# Side-chain replacements in a minibinder against bacterial ferredoxin

Target, a bacterial ferredoxin: MVWTSPSNKESTTADLIRLCCVDEVTEGKPVALNPPGLPPLAAYRVGDDYFVTHNVCTHSYSLLTDGFQEGEVIECEVHGGTFDIRSGAATGFPCRTALKTFDVVLIEGWITIVAPGAESQ

Starting minibinder: GRERLIEELRTVQIVIIMTREKIQYTKRKLQQTIEEERRFRRSRSSSGGSRRRRLREFEESKERLRQHIRNLRLRLKRDKIEEIVLIELVRRAA

In silico complex, binder last:
């Protein structure tokens, strides 16, 4: 089990959302997730690390999990714009607006995120 | 309005160019993967389950690349049609 964390923060147990098992997500095959109370999410593997972003391209209403992943880059299917999976930054035309990202914690083989707004605790 | 149509046309034209470049890049990656697999098959540096796993990884990578080329060609076809329509809409908005 490998901890992946762009934040390097300890998680808070009160505000964690369990998404999927790590073995469901492989590099190049991101997974669509639809947790209750949140917008559609995408889970990715990059090397030995796991990341979670919104799953809707900010340029179009396409799902990023229908696109093409190469390393840390996810390419939108519709117009080919790209994002950095780790930061959410829009990196390729015509995408200009970053994706929302989530802090990932690996707990007992599960990809888990910190609930939006709980990070201040 | 006409300005929005012109911006949409410009975006599609750039995407067409980029899609053609992505097709060529992806074809090069596919060729590289094929050659890497050939070198691996000639090598006896691994054995048993490890070797079978790596061979499956080569096959999966090739299939992902081939599928991406197919998807890029479909995108290119769709975008060329969109370009034709946008050119006409801009012309009519003049």
């Amino acid at each position: 089990m490998v901890w992946t964390s762009p934040s390097n923060k300890e998680s808070t147990t009160a505000d964690l959302i369990r998404l999927c098992c790590v073995d469901e997500v492989t590099e190049g095959k991101p997974v669509a997730l639809n947790p209750p109370g949140l917008p559609p999410l995408a889970a990715y593997r990059v090397g030995d690390d796991y990341f979670v972003t919104h799953n809707v391209c900010t340029h179009s209403y396409s799902l990023l999990t229908d696109g093409f992943q190469e390393g840390e880059v996810i390419e939108c299917e519709v117009h080919g714009g790209t994002f950095d999976i780790r930061s959410g930054a829009a990196t390729g035309f015509p995408c200009r607006t970053a994706l929302k990202t989530f802090d990932v914690v690996l707990i007992e083989g599960w990809i888990t995120i910190v609930a939006p707004g709980a990070e201040s605790q | 309005g006409r300005e929005r149509l012109i911006e949409e046309l410009r975006t599609v034209q750039i995407v067409i160019i980029m899609t053609r470049e992505k097709i060529q890049y992806t074809k090069r990656k596919l060729q590289q993967t094929i050659e890497e697999e050939r070198r691996f098959r000639r090598s006896r540096s691994s054995s048993g389950g490890s070797r079978r796993r790596r061979l499956r990884e080569f096959e999966e990578s090739k299939e992902r690349l081939r599928q991406h080329i197919r998807n890029l060609r479909l995108r290119l076809k769709r975008d060329k049609i969109e370009e034709i329509v946008l050119i006409e809409l801009v012309r009519r908005a003049a």

All structures were generated by a model, and the effects on binding were predicted from those structures rather than measured.

## Step 1: K29R

Binder K29, on helix 1, formed a salt bridge with target E70 and was replaced with arginine. The change was predicted to be neutral, and the parent sequence was kept. R29 made the same salt bridge, suggesting that either long, positive side chain could serve here. Binder R64 stopped packing against target F68, at no evident cost.

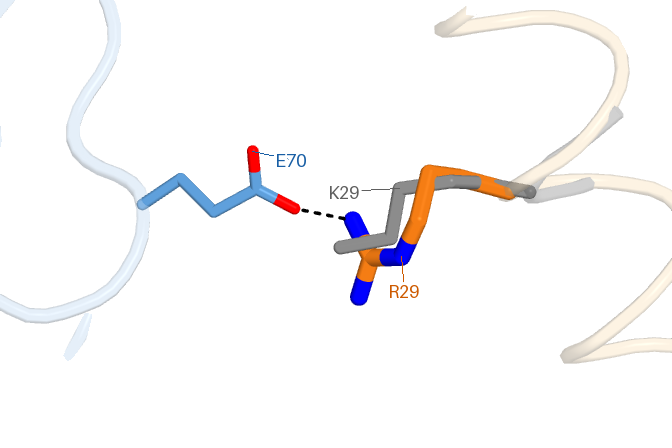
K29R beside target E70, with the old side chain in gray, the new one in orange and target residues in blue. The close-ups each come from a single predicted structure, whose polar contacts are dashed; the discussion ignores those that don't recur across predictions.

## Step 2: L65K

Binder L65, on helix 2, only grazed target F68. With lysine in its place, the design was less likely to bind, by the model, and was set aside. K65 made no lasting target contact. Binder H68 gained a hydrogen bond to target E75, while binder R64 lost its packing on target F68. That packing had also disappeared harmlessly in step 1, so the cost may instead have come from putting a charge where leucine helped the helices pack.

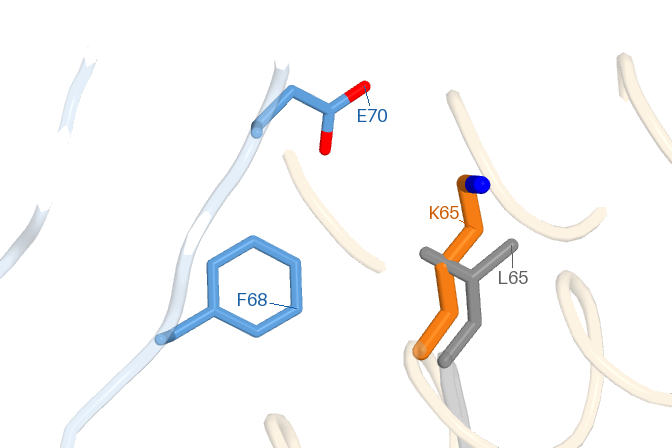
L65K with target F68 and E70.

## Step 3: I84R

Binder I84, late in helix 2, had no stable contact with the target. The calculation favored arginine here, and I84R entered the parent sequence. R84 did not engage the target either, so the contacts did not explain the gain. A charged side chain may simply have suited this part of the binder's surface better than a hydrophobic one.

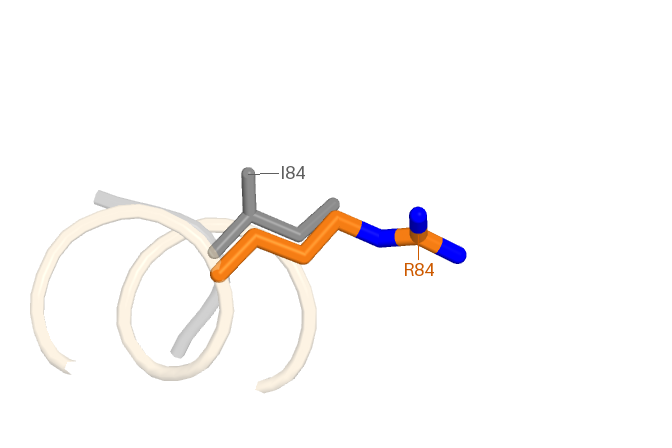
I84R, with no target residue near enough to be drawn.

## Step 4: H68K

On helix 2, binder H68 packed against the ring of target F68. Replacing it with lysine was predicted to be strongly deleterious, and the parent sequence stood. K68 formed salt bridges with target E70 and E75, but the packing on F68 was gone, as was the hydrogen bond from binder Y25 to E70. The new charge pairs apparently could not make up for the ring contact and the disturbance to a neighbor.

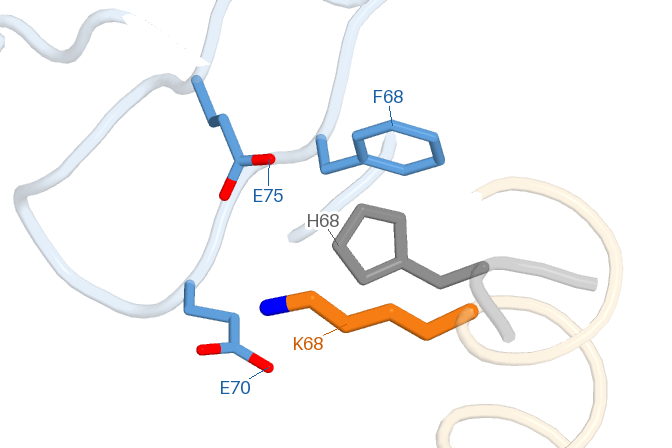
H68K with target F68, E70 and E75.

## Step 5: H68I

Binder H68, the packing partner of target F68, was next changed to isoleucine. The calculation strongly disfavored this replacement, and histidine stayed. The model could not place the variant on the target with confidence, so no new contacts could be assigned. Hydrophobicity alone seemed insufficient, perhaps because a branched side chain could not reproduce the fit of a flat ring.

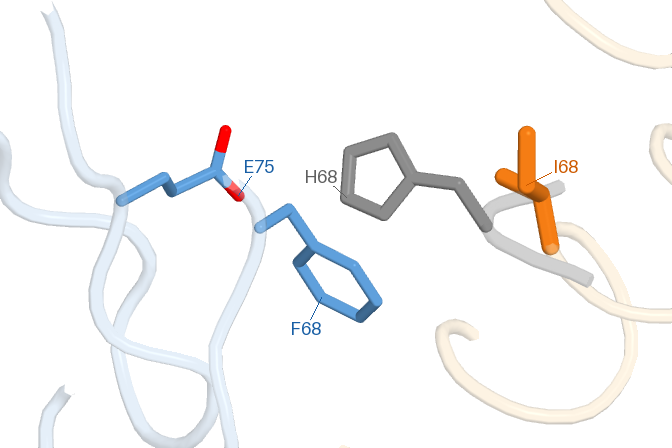
H68I with target F68 and E75.

## Step 6: K29A

Alanine replaced binder K29, the helix 1 lysine paired with target E70. This was expected to reduce affinity and was not carried forward. A29 had no persistent target contact. A methyl group has neither the reach nor the charge to pair with glutamate, so the missing salt bridge was the likely cause.

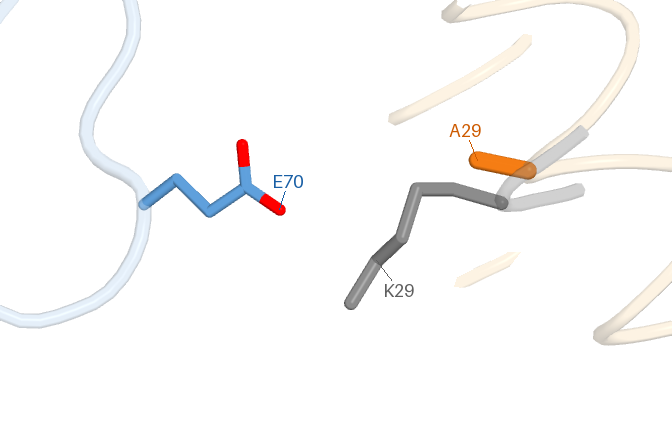
K29A beside target E70.

## Step 7: K29N

The same binder lysine, with its salt bridge to target E70, was changed to asparagine. By the model, the variant was less likely to bind, and K29 was retained. N29 still reached E70, through a hydrogen bond. Together with the arginine and alanine results, this suggested that the position needed a positive charge and that a neutral polar contact was not enough.

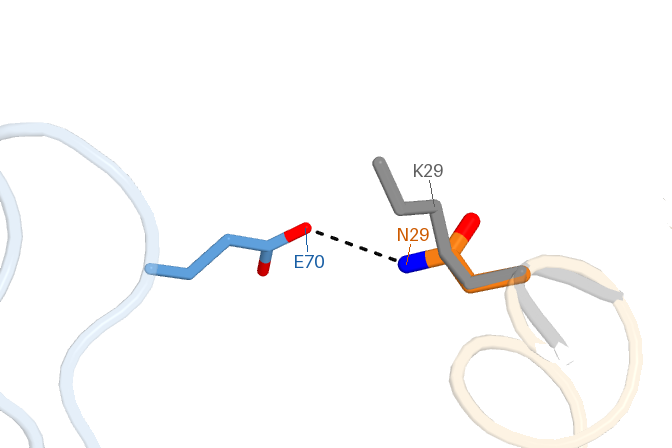
K29N beside target E70.

## Step 8: R78K

Binder R78, on helix 2, donated a hydrogen bond to the backbone of V78 in a target loop. Lysine left the predicted affinity about the same, so the parent sequence did not change. K78 held no regular contact with the target. The backbone hydrogen bond therefore looked dispensable, at least while the position remained positive.

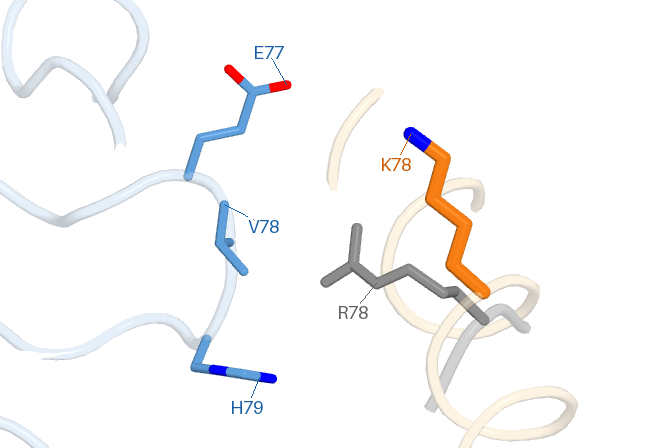
R78K with target E77, V78 and H79.

## Step 9: I17P

Binder I17 lay in helix 1 without a lasting target contact and was replaced with proline. The replacement was predicted to be beneficial and joined I84R in the parent sequence. P17 also stayed clear of the target, and binder V15 lost its packing against target P94. The contacts offered no explanation. Proline lacks a backbone NH and often bends or destabilizes a helix, so a change in helix shape was conceivable, but the result gave no general reason to put prolines in helices.

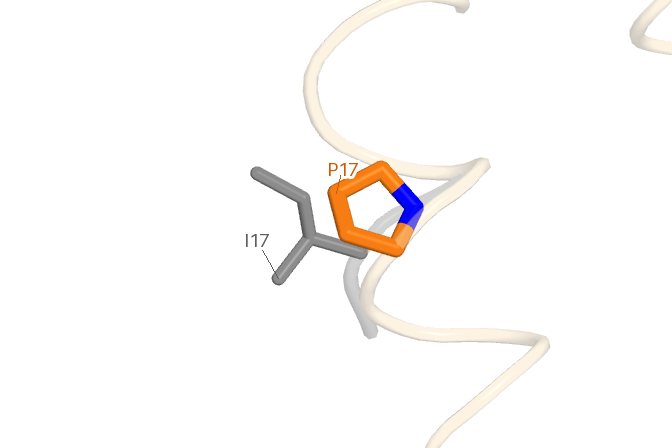
I17P, with no target residue within drawing range.

## Step 10: Y25Q

Binder Y25, on helix 1, both packed against target E70 and hydrogen-bonded to it. Glutamine at this position was disfavored by the calculation and was dropped. Q25 maintained neither interaction, although binder R75 gained packing on target E77. Glutamine can donate hydrogen bonds, but it probably lacked the reach and rigidity with which the tyrosine ring presented its hydroxyl to E70.

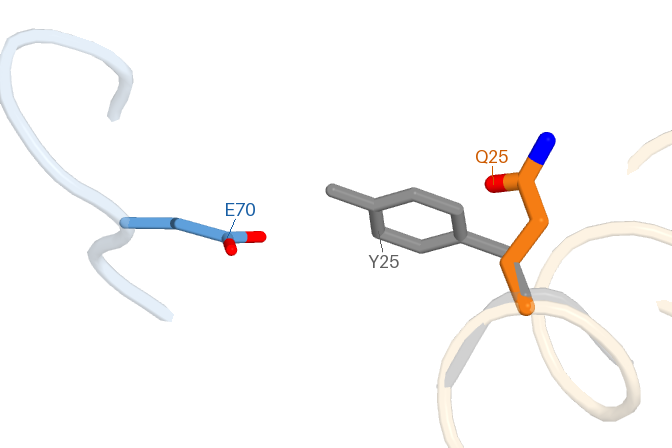
Y25Q beside target E70.

## Step 11: R78E

Glutamate replaced binder R78, the residue hydrogen-bonded to the backbone of target V78. Affinity was expected to fall, and arginine was kept. E78 made no stable target contact, and binder R75 again packed on target E77. Lysine had lost the same hydrogen bond without penalty, which pointed to charge as the difference. A carboxylate near target E77 would probably be repelled.

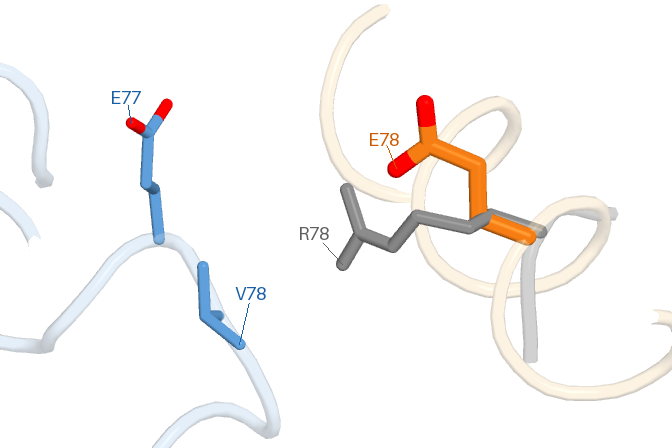
R78E with target E77 and V78.

## Step 12: K29A

Binder K29, still paired with target E70, was again replaced with alanine, now in the parent sequence carrying P17. The change was predicted to be deleterious and was discarded. A29 made no sustained target contact, while binder R75 picked up packing on target E77. The agreement with step 6 suggested that the salt bridge mattered with or without the proline.

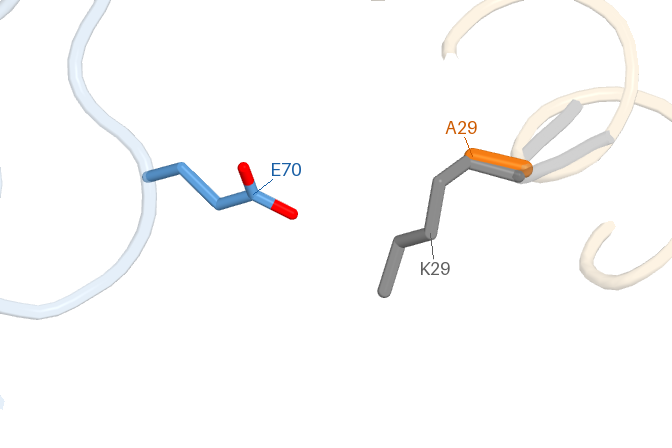
K29A and target E70.

## Step 13: R64A

Binder R64, on helix 2, hydrogen-bonded to the backbone of target G28 and Q69 and packed against G28 and F68. The alanine variant was less likely to bind, by the model, so R64 remained. A64 merely brushed target F68, and the added packing of binder R75 on target E77 did not compensate. Arginine had probably been valuable because it tied together a target loop and strand through their backbone carbonyls.

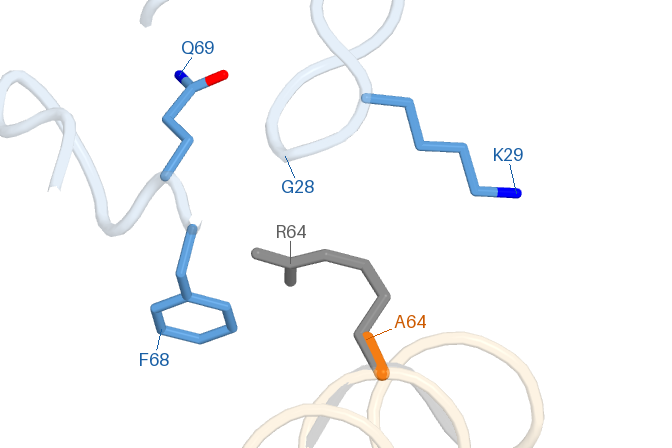
R64A with target G28, K29, F68 and Q69.

## Step 14: V15A

On helix 1, binder V15 packed against target H79 and F93. Shortening it to alanine was expected to reduce affinity, and the parent sequence was kept. A15 still touched H79 but no longer reached F93, while binder R75 once more packed on target E77. The smaller side chain probably buried less nonpolar surface against these loop residues.

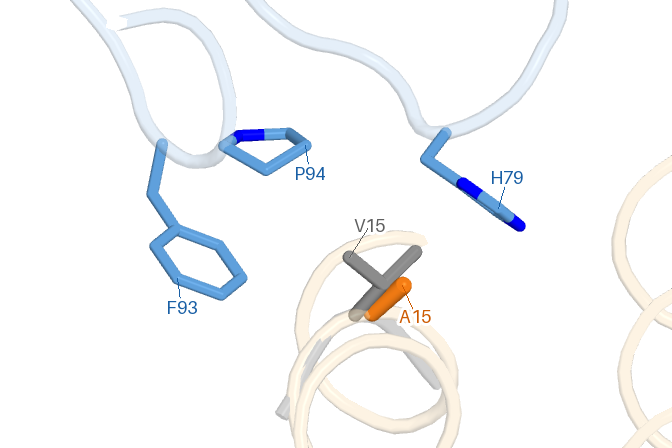
V15A with target H79, F93 and P94.

## Step 15: R64W

Tryptophan replaced binder R64, which had contacted target G28, F68 and Q69. The calculation disfavored it by a large margin, and it was not adopted. W64 packed on F68 but made none of the backbone hydrogen bonds. Binder N71 gained packing on F68, and binder R75 gained packing on target E77 but lost a hydrogen bond to the backbone of target C76. Binder Y25 lost its hold on target E70 entirely. The bulky ring seemed to have shifted the surrounding interface, which could explain why it fared worse than alanine.

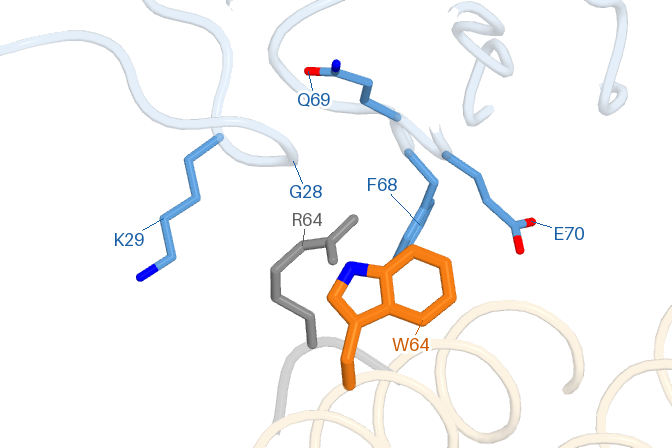
R64W with target G28, K29, F68, Q69 and E70.

## Step 16: H68N

Binder H68, still packed on target F68, was changed to asparagine. This variant was much less likely to bind, by the model, and histidine was retained. N68 made only glancing contact with F68. Binder R78 gained a hydrogen bond to the backbone of target E77, but binder K22 lost its packing on target E75, and binder Y25 lost contact with target E70. Asparagine mimics some of histidine's hydrogen bonding but has no ring. With lysine and isoleucine also strongly disfavored, the ring's shape appeared to be what mattered.

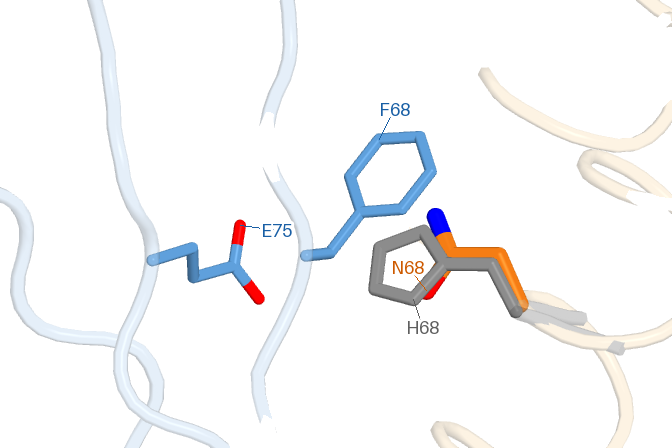
H68N with target F68 and E75.

## Step 17: D79T

Binder D79, on helix 2, lightly touched target V78 and H79. Threonine was expected to enhance affinity, and D79T was added to the parent sequence. T79 touched the same residues just as lightly. Binder V15 lost its packing on target F93, and binder R75 gained packing on target E77, but that gain had also appeared in several disfavored variants. The contacts thus explained little. Removing a negative charge beside a loop bearing target E77 was a plausible reason.

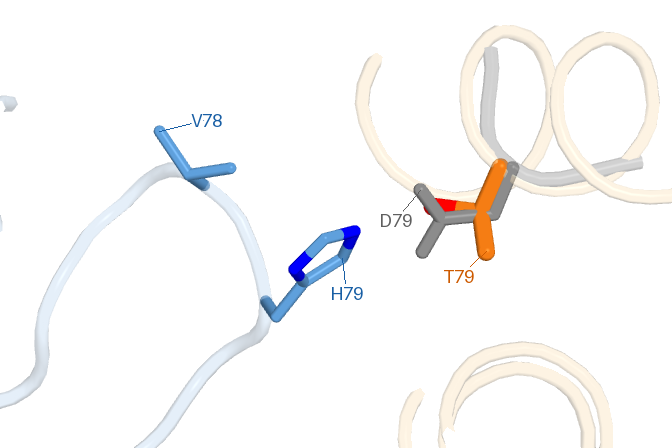
D79T with target V78 and H79.

## Step 18: K29R

Arginine was tried again at binder K29, the salt-bridge partner of target E70, this time with R84, P17 and T79 present. The calculation neither favored nor disfavored it, and lysine stayed. R29 preserved the salt bridge, while binder Y25 lost its packing on E70 but kept its hydrogen bond. As in step 1, the two positive residues appeared interchangeable.

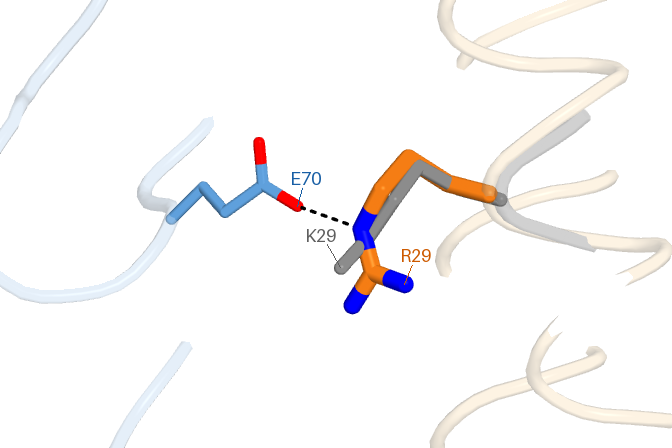
K29R and target E70.

## The resulting design

The best design carried I17P+D79T+I84R. It was much more likely to bind than the starting minibinder, by the model, and its interface was predicted with confidence.

Final sequence: GRERLIEELRTVQIVIPMTREKIQYTKRKLQQTIEEERRFRRSRSSSGGSRRRRLREFEESKERLRQHIRNLRLRLKRTKIEERVLIELVRRAA

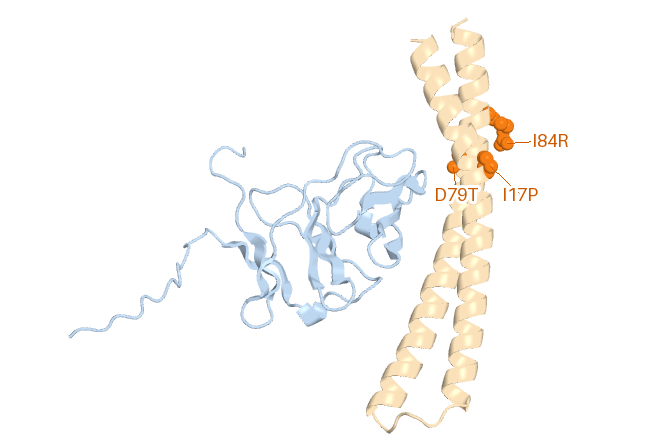
The whole final complex, with the target in pale blue, the binder in pale orange and the side chains that differ from the start as orange spheres.

## What the predictions favor against this ferredoxin

Around target F68 and E70, the predictions favored keeping a particular set of binder side chains. H68 was the most sensitive, with its ring against F68, and charged, aliphatic and amide substitutes were all strongly disfavored. R64 supplied hydrogen bonds to the backbone of target G28 and Q69. Target E70 was best met by tyrosine at binder position 25 and by lysine or arginine at 29.

Along the target's acidic stretch, binder K22 paired with E75, and binder R75 paired with E75 and E77 while hydrogen-bonding to the loop backbone. Binder E82 hydrogen-bonded to target H79, and binder T11 and I14 packed on target F93, with T11 also touching P94. None of these binder positions was varied, so their importance was inferred from structure alone. Among those tested, position 78 accepted either positive residue, threonine was preferred to aspartate at 79, and valine was preferred to alanine at 15, against target H79.

The predictions argued against negative charge at binder positions 78 and 79, lysine at 65, a neutral residue at 29, and either truncation or a bulky ring at 64. New salt bridges did not help when they came at the expense of the H68 ring. The favored replacements all lay where the binder made little or no target contact, so the calculation favored preserving the main contacts and adjusting the residues around them.